User: A lone tryptophan sits on a proline-rich loop of DndE, a DNA sulfur modification protein from Aquificae. How does this antibody Fv engage that site?

Target: MKFNRIILDKKISQKLFILKGRTGLTPNILCRFGLILSLKDPTVPDPKWYKQDGQELMRHVLLGDLDTILICLFKQRAYRDGVNLKDEKLLLELFRAHINRGAELLYNRIKNLSSIKELIDL

Starting design: VH: EVKLVESGGDLVKPGGSLKLSCAASGFTFEDYFMSWVRQTPDKRLEWVATINMDGSEKYYPDSVKGRFTISRDNAKNTLYLQIDSLKSEDTAIYFCARNYLVPAMDYWGQGTSVTVSS VL: DIVMTQSPATLSVTPGDRVSLSCRASQTIGRNLHWYQQKSHESPRLLIKFADRLESGIPSRFSGSGSGSDFTLSINSVEPEDVGVYYCQNRIRGRLTFGGGTKLEIK

Co-folded model of the target and the binder:
């Protein structure tokens, strides 16, 4: 899967800024946790729902040492959802949708103290 | 042009067996998940099977599990549905459909009719 | 299993009317709601994916809205060719579920 960076939705970037204040974790780390939450969610995120008008994250910053495993987990989920893995445009759109939705899911969970326990147990 | 043509529908007795076929053309068949959806006489649509690209994973609702077997032959661009232990409630028009983008079914065949009657 | 409830069961209209068809899911499904049209003696045709994304070649008089569990298909100005049955559909955890359909007919 080829890309050098992603651009987040502005609303999601704002939620990541708030999460940084609550957790002390940087946006790239928060996005990695969010991605896992999104990949476990039984619904598929709308690949075109999120705008690209917010924070830019370079791939090596976003994924770091986990690049191979996170991309494989994403592709496995996309494959199980019936996505043609040769459709690079759709794969990237879905990947961005999962990153954005993941950050949103994480933001909602951290608002409730009990959700920290659920996140750790995953 | 994407084209899906079902065949093999027939009048059969309860407890019988039937094998449906769907001939695919106009696209790279092996790159797509494929599904069977049936329409009962009351016009309700019911999903009955999905198969992944290489045939290694197959999905069924509980209502047909154990009786229905979906399969594909990518060399022949053909999708199959084996229906065993036929029941009167299996009476329907059976459609072959191509899955695209999170299982919206963007192309459907014209259907083949299965009637289960004593 | 998720239950998809469509209403009304039948809708009788005059050409030019604006109409709305409802689909309700028994659980939240995000935007994983797709709409199909089936005209008499035809197979279903995909109209809308992800609640509001119009499929290529579908007239712009069709639109969709909603998220979560409540969804609407709207036809801005009904034409005689729009007669048929409209189905909503979702997929969650590999299981596909259709609504019971709404029959659209001309008075």
């Amino acid at each position: 899967m080829k890309f050098n960076r992603i651009i987040l939705d502005k609303k999601i970037s704002q939620k990541l800024f708030i999460l940084k204040g609550r957790t002390g974790l940087t946006p790239n780390i928060l996005c990695r946790f969010g991605l896992i939450l999104s990949l476990k969610d039984p619904t598929v995120p709308d690949p075109k729902w999120y705008k690209q008008d917010g924070q830019e994250l370079m791939r090596h910053v976003l994924l770091g040492d986990l690049d191979t495993i996170l991309i494989c987990l994403f592709k496995q989920r996309a494959y199980r959802d019936g996505v043609n893995l040769k459709d690079e445009k759709l794969l990237l759109e879905l990947f961005r949708a999962h990153i954005n939705r993941g950050a949103e899911l994480l933001y909602n969970r951290i608002k409730n103290l009990s959700s920290i326990k659920e996140l750790i147990d995953l | 042009e994407v084209k899906l043509v079902e065949s093999g529908g027939d009048l059969v007795k309860p407890g019988g067996s039937l094998k449906l076929s769907c001939a695919a053309s106009g696209f790279t068949f092996e790159d797509y998940f494929m599904s069977w959806v049936r329409q009962t006489p009351d016009k309700r649509l019911e999903w009955v099977a999905t198969i992944n690209m290489d045939g290694s994973e197959k999905y069924y609702p509980d209502s047909v599990k154990g009786r229905f077997t979906i399969s594909r032959d990518n060399a022949k661009n053909t999708l199959y549905l084996q229906i065993d232990s036929l029941k009167s409630e299996d009476t329907a028009i059976y459609f072959c459909a191509r899955n695209y983008l999170v299982p919206a079914m963007d192309y459907w065949g014209q259907g083949t009719s299965v009637t289960v009657s004593s | 299993d998720i239950v998809m409830t469509q209403s009304p069961a039948t809708l009788s209209v005059t050409p030019g009317d604006r109409v709305s068809l409802s689909c309700r899911a028994s659980q939240t499904i995000g935007r994983n709601l797709h709409w199909y049209q089936q005209k008499s003696h035809e197979s279903p045709r995909l109209l809308i994916k992800f609640a509001d994304r119009l499929e290529s070649g579908i007239p712009s008089r069709f639109s969709g809205s909603g998220s979560g569990s409540d969804f609407t298909l709207s036809i801005n100005s009904v034409e005689p060719e729009d007669v048929g049955v409209y189905y909503c559909q979702n997929r969650i955890r590999g299981r596909l579920t259709f609504g019971g359909g709404t029959k659209l007919e001309i008075k």

Advisor: The light chain covers that loop, P42 to W49, while the heavy chain mainly meets a second patch, Y79 to L90. Prefixes H: and L: mark the antibody's chains, numbered sequentially; unprefixed residues are the target's. Every structure and binding outcome here comes from a computational model judging predicted interfaces, not from measurement.

User: What happens with L:N32Q, L:R91Y and L:R93Y?

Advisor: This mutant is predicted to be strongly harmful. L:Q32 in CDR-L1 retains the hydrogen bond to V44's backbone, and L:Y93 in CDR-L3 still rests on P42. Position L:91 trades D81 and a hydrogen bond to R80's backbone for contact with V44. No single change can be blamed.

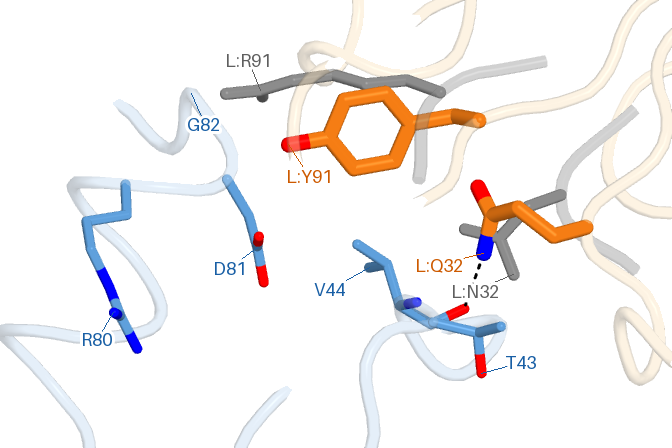
L:N32Q and L:R91Y, with old side chains gray and new ones orange, near T43, V44, R80 and D81 in blue. The close-ups each come from a single predicted structure, whose polar contacts are dashed; the text goes by what most predictions agree on, which may be fewer bonds.

User: And H:M53D with L:I29S and L:I92L?

Advisor: The combination is predicted to be highly deleterious. H:M53 in CDR-H2 lies against Y79, V83 and N84; aspartate keeps only Y79, adding a hydrogen bond. L:L92 holds P42 but loses T43, which L:29 grazes either way. Lost packing may outweigh the new bond.

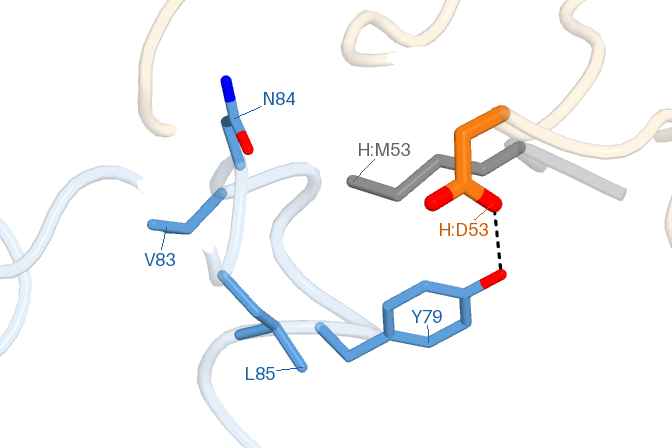
H:M53D beside Y79, V83 and N84.

User: What about H:F33A alone?

Advisor: It is predicted to be harmful. The CDR-H1 ring covers G82, which alanine scarcely reaches. Glycine leaves its backbone exposed, so a larger partner probably fits better, and a new hydrogen bond from H:D54 to Y79 does not compensate.

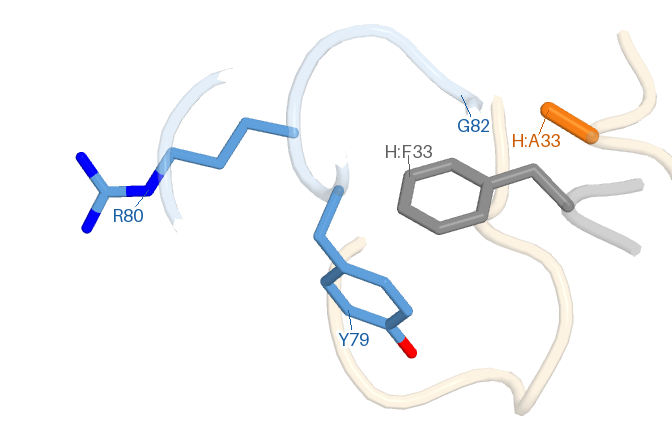
H:F33A near Y79, R80 and G82.

User: How do H:Y100T and H:L101R fare in CDR-H3?

Advisor: The pair is predicted to be severely harmful. Beforehand, H:Y100 brushes L90 and H:L101 nestles against P47 and L90. The mutant cannot be placed reliably, so its contacts are unknown.

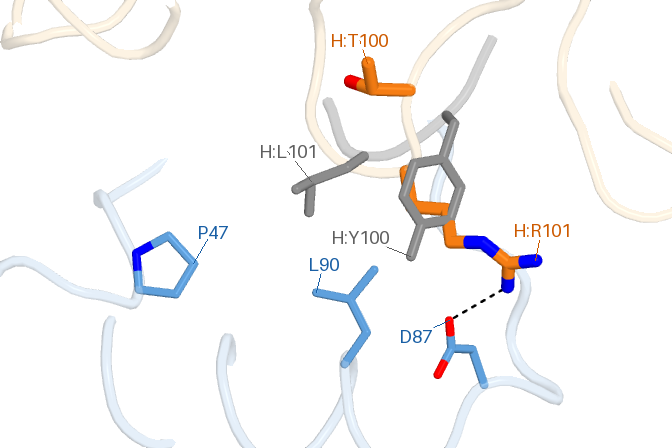
H:Y100T and H:L101R near P47, D87 and L90.

User: And H:L101R by itself?

Advisor: Alone, it is also predicted to be severely harmful, again with no dependable binding geometry. The nonpolar P47 and L90 probably suit leucine much better than a long, charged side chain.

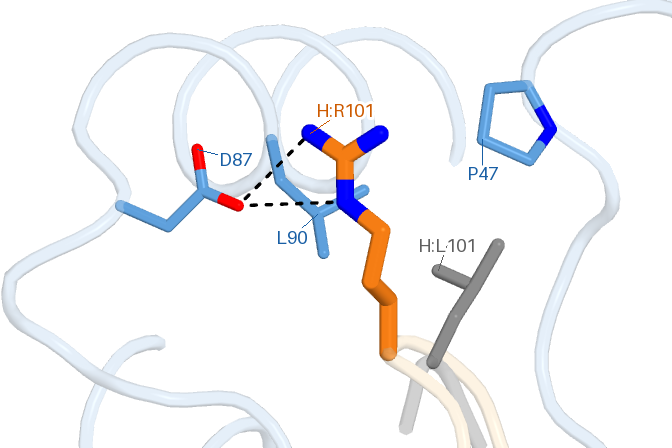
H:L101R with P47, D87 and L90.

User: What of H:D31Q, H:N52Y and L:N32M?

Advisor: This set is predicted to be strongly deleterious, and its placement is uncertain. The original residues supply a salt bridge to K86, a hydrogen bond to Y79 and another to V44's backbone, respectively. Disturbing these polar links together may be the cause.

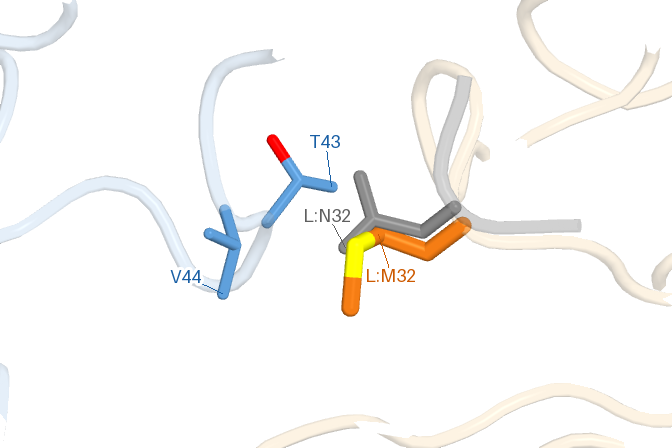
L:N32M beside T43 and V44.

User: Suppose H:P103I is paired with L:N32Q?

Advisor: That is predicted to be beneficial, and it replaces the start as the best design so far. In CDR-H3, proline only skims D81, whereas isoleucine settles against V44, a plausible hydrophobic match. L:Q32 keeps T43 and the bond to V44's backbone but stops packing against V44. H:L101 also loses P47, and L:I92 loses T43. The gain belongs to the pair.

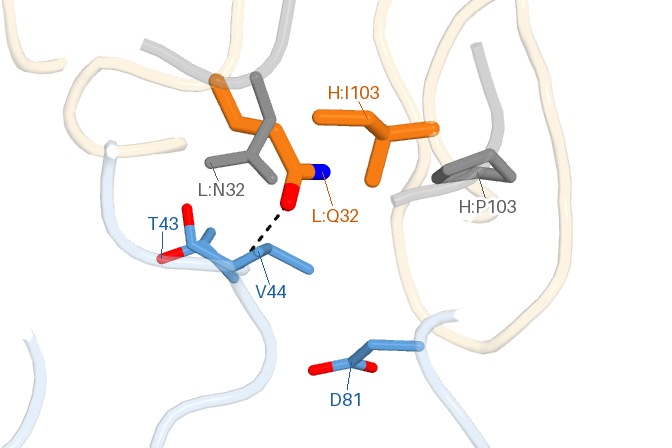
H:P103I and L:N32Q around T43, V44 and D81.

User: What does H:Y59F do to that design?

Advisor: Removing the hydroxyl is predicted to be harmful, so tyrosine stays. Neither residue at this CDR-H2 position touches the target consistently, leaving the result unexplained.

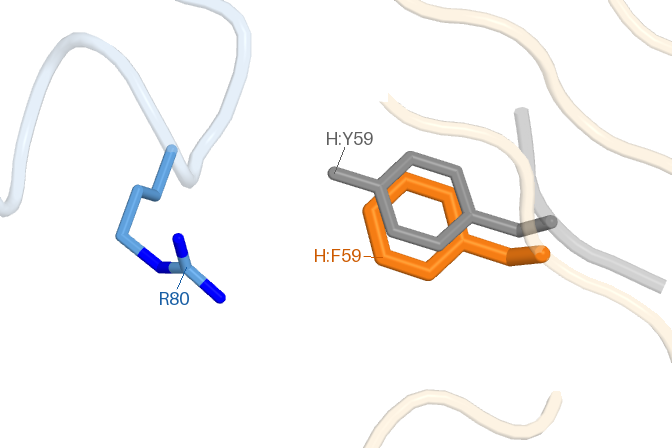
H:Y59F shown with R80.

User: How about H:N52I, H:M53H and L:F50S?

Advisor: The trio is predicted to be very harmful, with no trustworthy complex. It replaces H:N52's hydrogen bond partner for Y79, the methionine against Y79 and N84, and the CDR-L2 ring spanning V44 to P47. Any of these could matter.

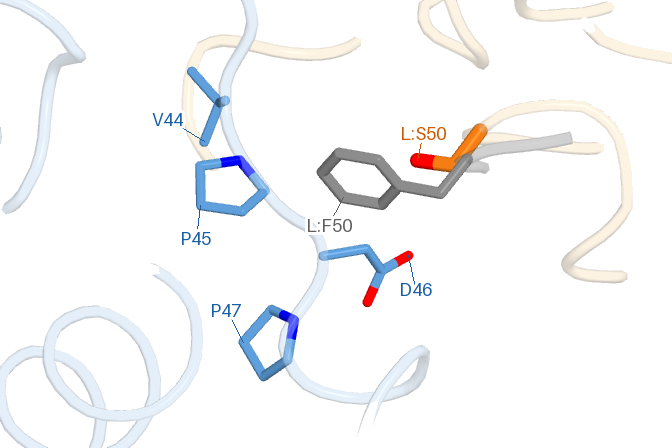
L:F50S alongside V44, P45, D46 and P47.

User: And H:F33L?

Advisor: Leucine is predicted to be neutral, and is not carried forward. It covers G82 as phenylalanine does, while contact with N84 passes from H:M53 to H:D31. Taken with alanine's result, this suggests that bulk matters here more than aromaticity.

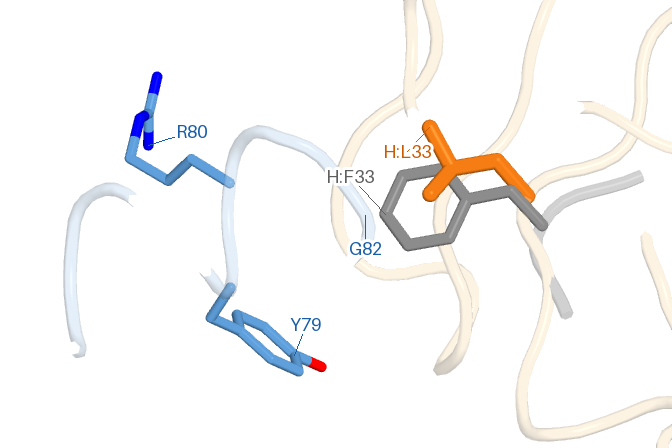
H:F33L near Y79, R80 and G82.

User: What does L:R91Y do alone?

Advisor: It is predicted to be helpful, and joins the best design so far. In this background arginine only grazes R80 and D81, while tyrosine leans on V44, probably extending the nonpolar cover from H:I103. H:M53 gains V83, and L:R93 forms a backbone-to-backbone hydrogen bond with P42. The first mutant also contained L:R91Y, so its decline may reflect L:R93Y or the absence of H:P103I.

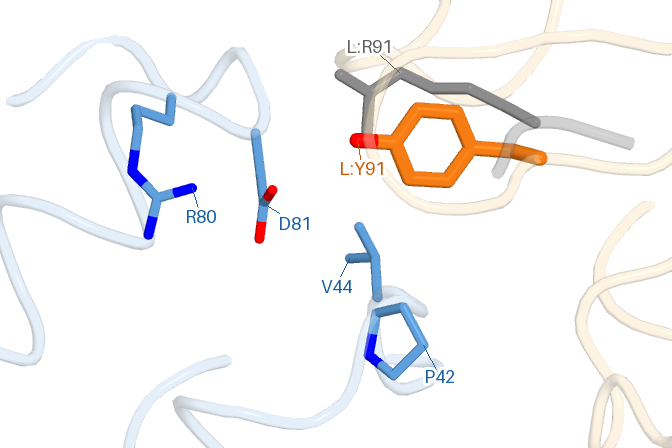
L:R91Y among P42, V44, R80 and D81.

User: What comes of L:R31S with L:F50Y?

Advisor: This pairing is predicted to be deleterious. Tyrosine keeps the ring's contacts and adds hydrogen bonds to the backbones of V44 and P45, but serine gives up L:R31's salt bridge with D46 and its contact with W49. That loss may dominate, though neither change is isolated.

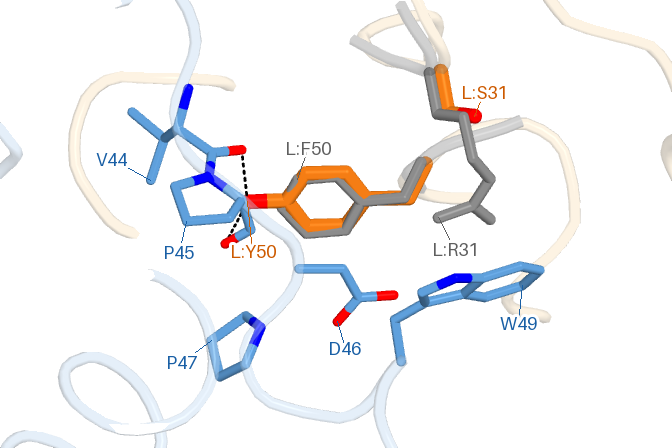
L:R31S and L:F50Y by V44, P45, D46 and W49.

User: And H:I103R, L:R31N and L:I92R?

Advisor: The mutant is predicted to be highly deleterious, and has no reliable placement. Charges replace the isoleucines on V44 and P42, while the arginine meeting D46 and W49 disappears. A poor match to nonpolar surface is one possible reason.

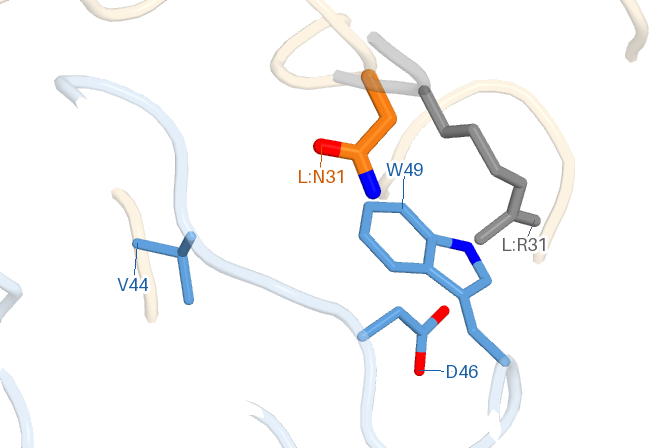
L:R31N near V44, D46 and W49.

User: What about H:Y100W, L:Q32L and L:R93E?

Advisor: Making all three is predicted to be strongly harmful. Beforehand, H:Y100 brushes P47, L:Q32 bonds to V44's backbone and L:R93 holds P42. Leucine's side chain cannot hydrogen bond, but without a credible complex the cause remains open.

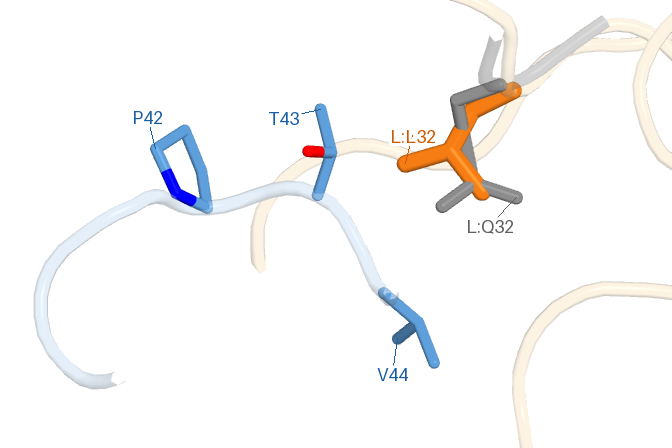
L:Q32L beside P42, T43 and V44.

User: How do H:N52D, H:I103K and L:I92M fare?

Advisor: This combination is predicted to be severely deleterious, and the antibody docks differently. H:52 goes from grazing Y79 to touching I18 and forming a salt bridge with K111, while H:103 loses V44 and L:92 loses P42. The new contacts seem a poor substitute for holding the loop.

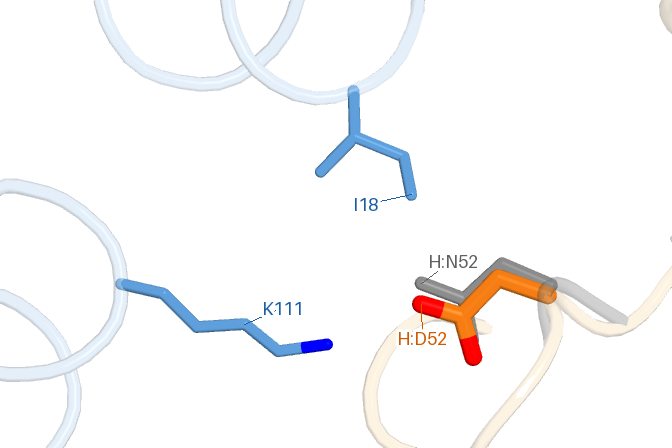
H:N52D with I18 and K111, the old binder overlaid on the new pose.

User: And L:I29N, L:Q32S and L:D52S?

Advisor: The set is predicted to be beneficial, and is kept. L:29 still skims T43, and L:52 still skims W49. L:S32 retains T43 but drops the bond to V44's backbone; L:R31 loses its D46 salt bridge, and H:M53 loses G82. These contacts do not explain the gain. Reduced repulsion is possible, since L:D52 lies near the likewise negative D46 in the starting design.

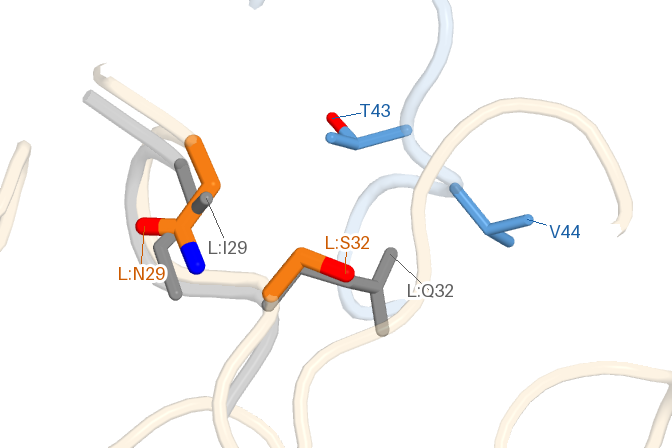
L:Q32S and L:I29N near T43 and V44.

User: Which design is best overall?

Advisor: That latest mutant, which is predicted to bind far better than the start, with a confidently modelled interface. Relative to the start, it carries H:P103I, L:I29N, L:N32S, L:D52S and L:R91Y.

Final design: VH: EVKLVESGGDLVKPGGSLKLSCAASGFTFEDYFMSWVRQTPDKRLEWVATINMDGSEKYYPDSVKGRFTISRDNAKNTLYLQIDSLKSEDTAIYFCARNYLVIAMDYWGQGTSVTVSS VL: DIVMTQSPATLSVTPGDRVSLSCRASQTNGRSLHWYQQKSHESPRLLIKFASRLESGIPSRFSGSGSGSDFTLSINSVEPEDVGVYYCQNYIRGRLTFGGGTKLEIK

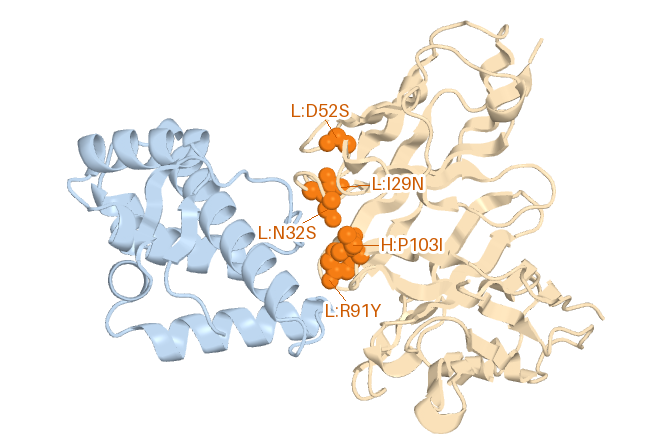
The final complex, with the target pale blue, the binder pale orange and side chains differing from the start as orange spheres.

User: What does this target want from a binder?

Advisor: The predictions favor nonpolar and aromatic cover along the proline-rich loop: H:I103 and L:Y91 on V44, L:I92 on P42, and L:F50 across P45 to P47. Arginines complete that face, with L:R53 pairing with D46, L:R31 lying against W49 and L:R93 holding P42. A small polar residue at L:32 can suffice beside T43.

On the second patch, they favor phenylalanine or leucine at H:33 over G82, and retain methionine at H:53 against V83 and N84 and leucine at H:101, now against V83. H:D31 hydrogen bonds to N84, and H:V102 pairs backbones with D81.

They disfavor arginine at H:101, alanine at H:33 and removing the hydroxyl of H:Y59. Positive charge at H:103 and replacing L:I92 also look unfavorable, though that evidence comes only from combined changes.